The site on this archaeal flavodoxin-like domain-containing protein poses a mixed chemical problem. A short strand, the ends of helices and the adjoining loops place acidic side chains, small nonpolar groups and backbone amides close together, and a binder must compensate for the water it strips from the polar ones. Here the binder is a nanobody, examined as a ranked series of variants. All structures and effects are predicted, and none comes from a binding measurement.

Target sequence: MKILITYFSNTGNTEKVANAMKDALSDQEIDLFKAKEMNPQNLNNYDIVILGSGIYAGKINRSILDLMKRADQIPSKFILFNTHASLEHYQHSFKRVKKIISNAGAEVIGEWDCRGDNIGLPKEIIEQRLASLPPEERKKAEKSQKDLKGRPNNEDLNNAKKFITSIIK

Starting nanobody: EVQLVESGGGVVQPGGSLRLSCAASGFTFSSPRMYWYRQAAGIERELIASISKSGSTNYVDSVKGRFTISRDNSENTMYLQMNSLRAEDTGLYYCAAWVLEGGRIRRYWGQGTLVTVSS

Residues are numbered sequentially along each chain, not by an antibody scheme. The nanobody's CDR3 loop runs along target residues Asp72 to Ser76, while CDR1 meets target Asn103. Each round makes one change to the reference, the best design so far.

## Round 1: Ile105Leu

In CDR3, binder Ile105 pairs its backbone with target Ile74 and rests against target Ser76, Ala104, Gly105 and Ala106. With leucine here, the nanobody is predicted to bind more tightly, and this variant becomes the reference.

Leu105 keeps those contacts and also packs against Ile74, although binder Arg33 loses its hydrogen bond to target Asn103. Moving the branch one carbon farther from the backbone probably improves the fit to this largely nonpolar patch.

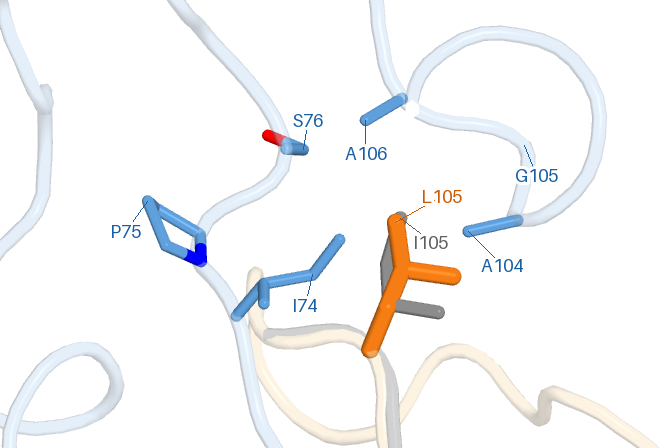
Ile105Leu, with the old side chain in gray, the new one in orange, and target Ile74 to Ser76 and Ala104 to Ala106 in blue. These views use one predicted model apiece and draw its polar contacts as dashes; some don't hold up in repeat predictions, and the text doesn't count them.

## Round 2: Arg33Tyr

Tyrosine replaces binder Arg33, a CDR1 residue lying against target Asn103. Predicted binding is about the same, so the reference stands. The ring also lies against Asn103, which suggests that either large side chain can supply this contact.

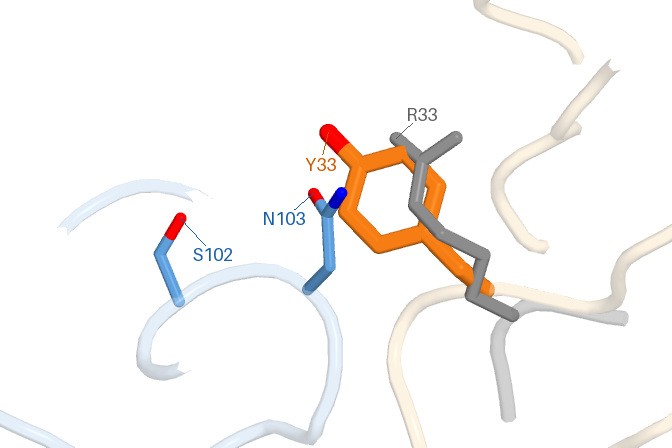
Arg33Tyr beside target Ser102 and Asn103.

## Round 3: Trp98Tyr

Binder Trp98, in CDR3, contacts target Asp72, Ile74 and Ala104. Changing it to tyrosine brings a large predicted loss, and tryptophan stays. The variant cannot be placed reliably on the target, so its contacts are unknown. A single ring may be too small to cover the surface that the fused indole rings span.

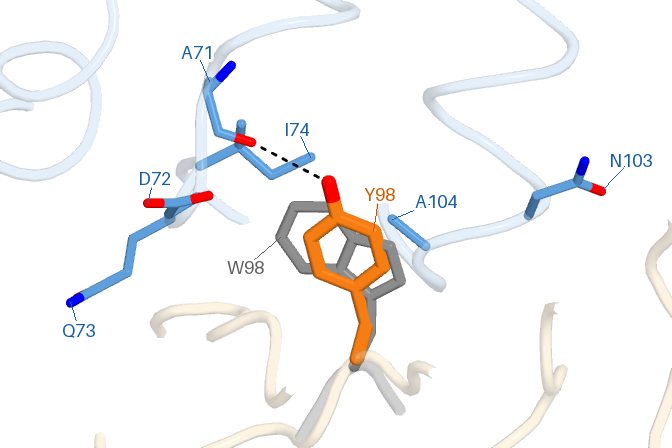
Trp98Tyr with target Ala71 to Ile74, Asn103 and Ala104.

## Round 4: Gly103His

This change adds an imidazole ring at binder Gly103, a CDR3 residue that only grazes target Ser76 in the reference. The predicted effect is negligible, and the change is not kept. Histidine merely brushes target Pro75 and Ser76, apparently burying too little surface to matter.

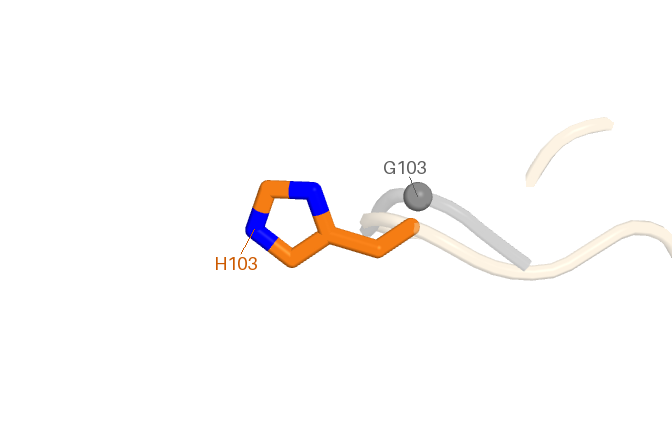
Gly103His, with no target residue near enough to be drawn.

## Round 5: Trp98Phe

Phenylalanine puts a purely hydrocarbon ring where binder Trp98 meets target Asp72, Ile74 and Ala104. The variant is predicted to bind far more weakly and is set aside. No dependable bound arrangement emerges. Since phenylalanine lacks tyrosine's hydroxyl, that group is unlikely to be the sole cause of the loss in round 3.

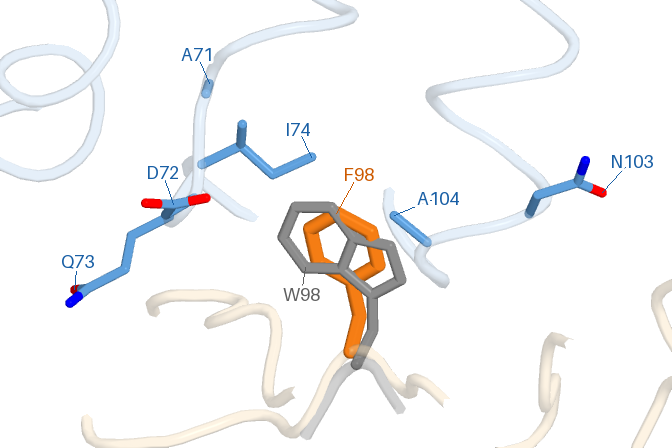
Trp98Phe near target Asp72, Ile74, Ala104 and their neighbors.

## Round 6: Trp98His

Histidine, which also has a ring NH, takes the place of binder Trp98 against target Asp72, Ile74 and Ala104. A large predicted loss follows, leaving the reference as it is. This variant's position on the target is uncertain, but a ring hydrogen-bond donor seems to be no substitute for the breadth of indole.

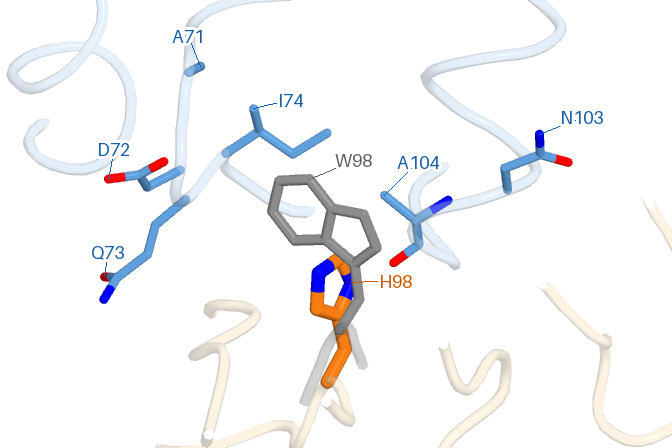
Trp98His alongside target Ala71 to Ile74, Asn103 and Ala104.

## Round 7: Pro32Arg

Binder Pro32, in CDR1, has no persistent contact with the target. Replacing it with arginine gives a predicted gain, and the change is carried forward.

Arg32 donates a hydrogen bond to the backbone of target Ala104, and binder Arg33 regains its hydrogen bond to target Asn103. Carbonyls at the end of a helix often lack partners, which may suit a long, positively charged donor. Removing proline could also help the loop settle, and this change cannot separate the two effects.

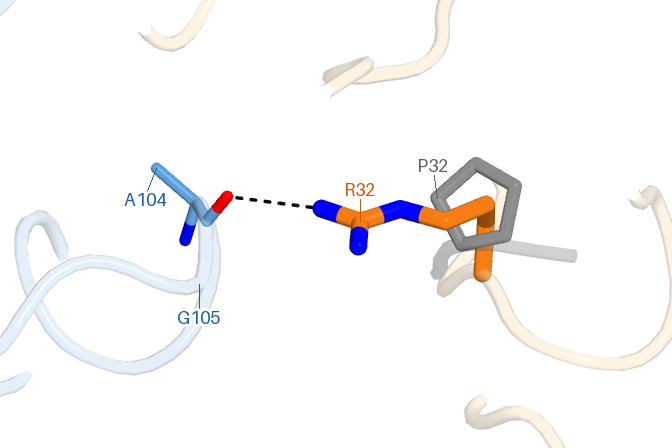
Pro32Arg with target Ala104 and Gly105.

## Round 8: Gly103Asp

Aspartate replaces binder Gly103, now in only glancing contact with target Pro75 and Ser76. The resulting design is predicted to bind more tightly and becomes the reference.

Asp103 forms a main-chain hydrogen bond with Ser76, as glycine does in the starting design. Its carboxylate also lies near target Asp47, a like charge that should be unfavorable, so side-chain contacts do not explain the gain. Aspartate may favor a loop shape suited to backbone pairing more than glycine or histidine does.

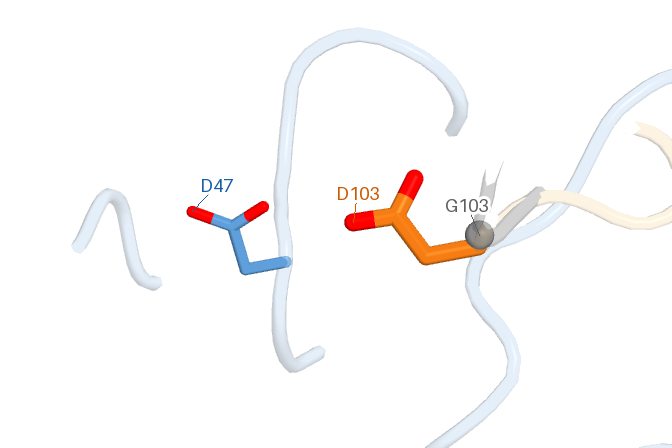
Gly103Asp and target Asp47.

## Round 9: Leu105Met

Binder Leu105 sits among target Ile74, Ser76, Ala104, Gly105 and Ala106, and is changed to unbranched methionine. The outcome is a predicted loss, so leucine remains.

Met105 preserves the backbone bond to Ile74 but packs against only Ala104 and Gly105. In CDR1, binder Arg32 loses its hydrogen bond to target Ala104, and binder Arg33 parts from target Asn103. Leucine's shape probably fills the patch better and may help hold CDR1 against the target.

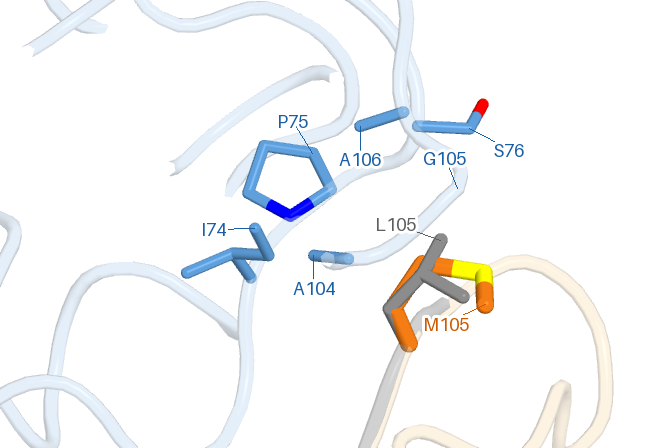
Leu105Met amid target Ile74 to Ser76 and Ala104 to Ala106.

## Round 10: Arg104Leu

In CDR3, binder Arg104 forms a salt bridge with target Asp47, hydrogen-bonds to the backbones of target Asn44 and Tyr46, and leans on Asn44. Substituting leucine causes a large predicted loss, and arginine is retained. The modelled complex is too uncertain to interpret, but a hydrocarbon side chain can supply neither the charge nor the hydrogen bonds, which is the likely cause.

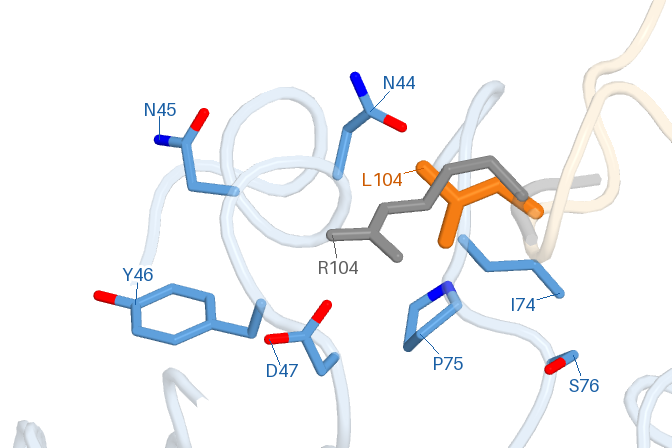
Arg104Leu laid onto the reference's pose, with target Asn44 to Asp47 and Ile74 to Ser76.

## Round 11: Arg107Ser

Serine shortens binder Arg107, a CDR3 residue that engages target Asp72 through a salt bridge, packing and backbone pairing. The arginine also hydrogen-bonds to the backbones of target Lys69 and Ala71. This variant is predicted to bind much more weakly and is not adopted.

Ser107 retains only the backbone pairing. Binder Trp109, in the framework, loses its hydrogen bond to Asp72, and binder Arg33 loses its contacts with target Asn103. Arginine's reach and charge appear to anchor this part of the interface.

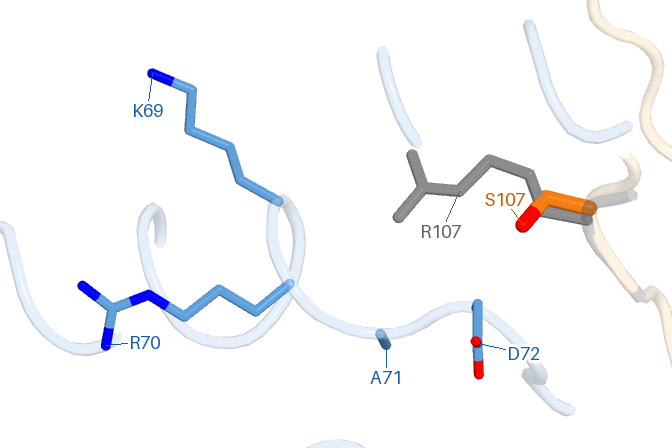
Arg107Ser beside target Lys69 to Asp72.

## Round 12: Arg104His

Histidine replaces binder Arg104, the partner of target Asp47 and of the target backbone at Asn44 and Tyr46. The predicted loss is large, and the reference is unchanged.

His104 keeps the hydrogen bonds to that backbone and touches target Asn44, Ile74 and Pro75, but the salt bridge is gone. Nearby, binder Asp103 is no longer close to Asp47 and gains a hydrogen bond from its backbone to target Ser76, while binder Leu105 stops packing against Ile74. Histidine is mostly uncharged at neutral pH, so the missing charge is a plausible cause, as with leucine.

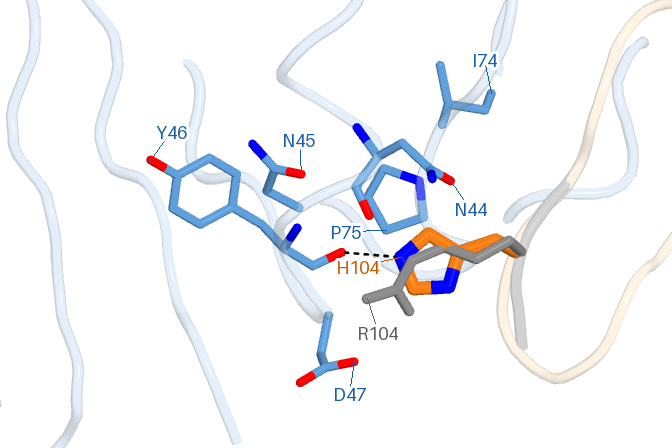
Arg104His with target Asn44 to Asp47, Ile74 and Pro75.

## Round 13: Arg104Ile

Here binder Arg104, with its links to target Asn44, Tyr46 and Asp47, gives way to β-branched isoleucine. The nanobody is predicted to bind far more weakly, so Arg104 stays. No trustworthy placement is obtained. Leucine, histidine and isoleucine differ in shape and polarity, and their shared outcome points to a need for a long, positive side chain.

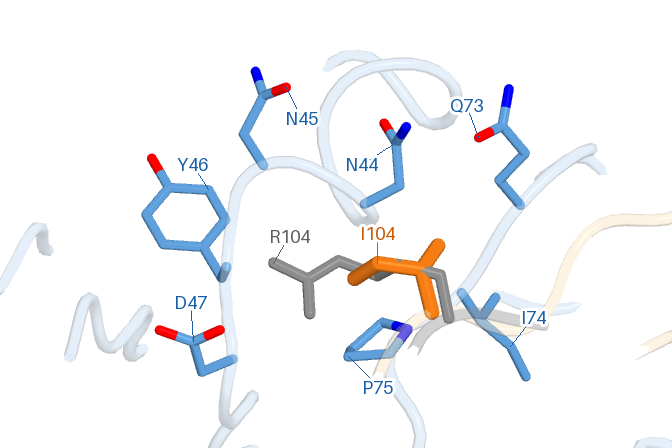
Arg104Ile near target Asn44 to Asp47 and Gln73 to Pro75.

## Round 14: Arg33Gly

Glycine removes the side chain of binder Arg33, which now both hydrogen-bonds to and rests on target Asn103. The change gives a predicted loss and is dropped. Gly33 makes no lasting target contact. Uncovering Asn103 probably accounts for the result, perhaps with a further cost from loop flexibility.

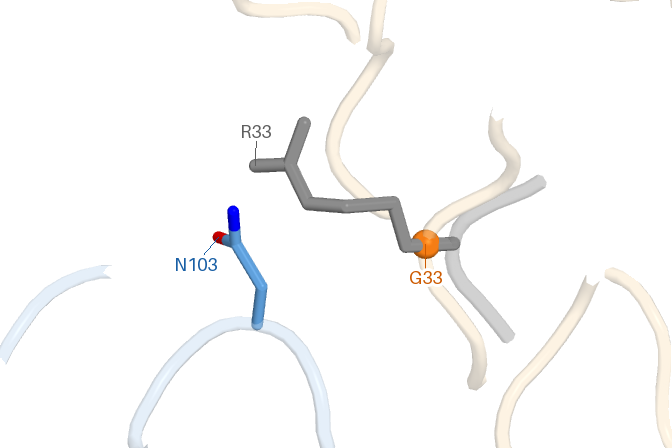
Arg33Gly next to target Asn103.

## Round 15: Trp98Tyr

Tyrosine again replaces binder Trp98, this time in a reference carrying Pro32Arg/Gly103Asp/Ile105Leu, where the indole still contacts target Asp72, Ile74 and Ala104. The result is a large predicted loss, and tryptophan is kept.

Tyr98 hydrogen-bonds to the backbone of target Ala71 and touches Ile74 and Ala104, but no longer packs against Asp72. The new bond apparently cannot make up for the smaller ring surface.

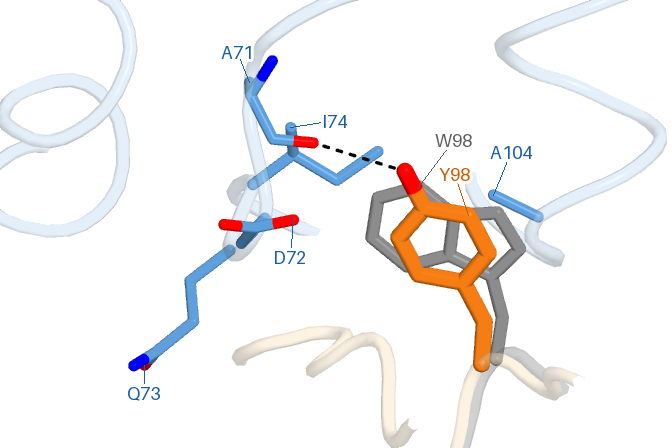
Trp98Tyr with target Ala71 to Ile74 and Ala104.

## Round 16: Arg33Ser

Serine offers a short polar side chain where binder Arg33 contacts and hydrogen-bonds to target Asn103. The variant is predicted to bind more weakly, and the reference holds. Ser33 has no consistent contact with the target. Taken with glycine and the earlier tyrosine variant, this suggests that reaching Asn103 matters more than charge.

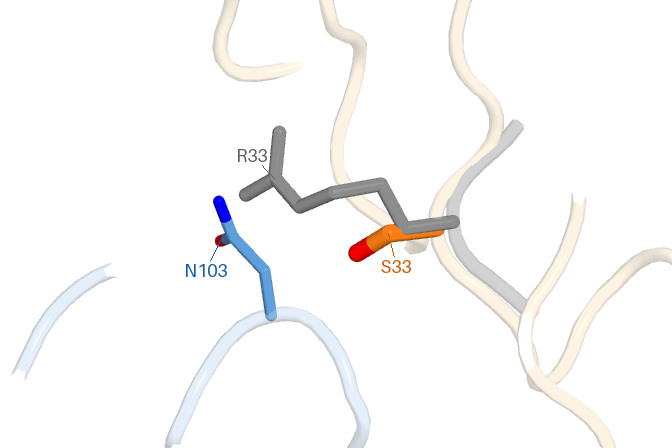
Arg33Ser next to target Asn103.

## The resulting design

The best design overall is Pro32Arg/Gly103Asp/Ile105Leu. It is predicted to bind far more tightly than the starting nanobody, with moderate confidence in the modelled interface.

Final nanobody: EVQLVESGGGVVQPGGSLRLSCAASGFTFSSRRMYWYRQAAGIERELIASISKSGSTNYVDSVKGRFTISRDNSENTMYLQMNSLRAEDTGLYYCAAWVLEGDRLRRYWGQGTLVTVSS

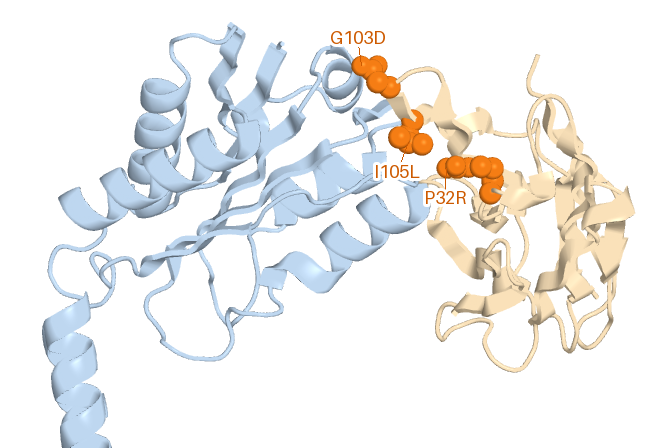
The whole final complex, with the target in pale blue, the binder in pale orange and the Pro32Arg/Gly103Asp/Ile105Leu side chains as orange spheres.

For this target, the predictions favor a CDR3 that pairs its backbone with target Asp72, Ile74 and Ser76. Binder Arg104 and Arg107 each supply a long, positive side chain that meets a target aspartate and nearby backbone, while binder Trp98 supplies a broad aromatic face. Leucine is preferred at binder position 105, and aspartate at 103 for less certain reasons. In CDR1, the predictions favor arginine at 32 and a side chain at 33 large enough to reach target Asn103. They argue against smaller rings at binder position 98, shorter uncharged residues at 104 or 107, methionine at 105, and glycine or serine at 33.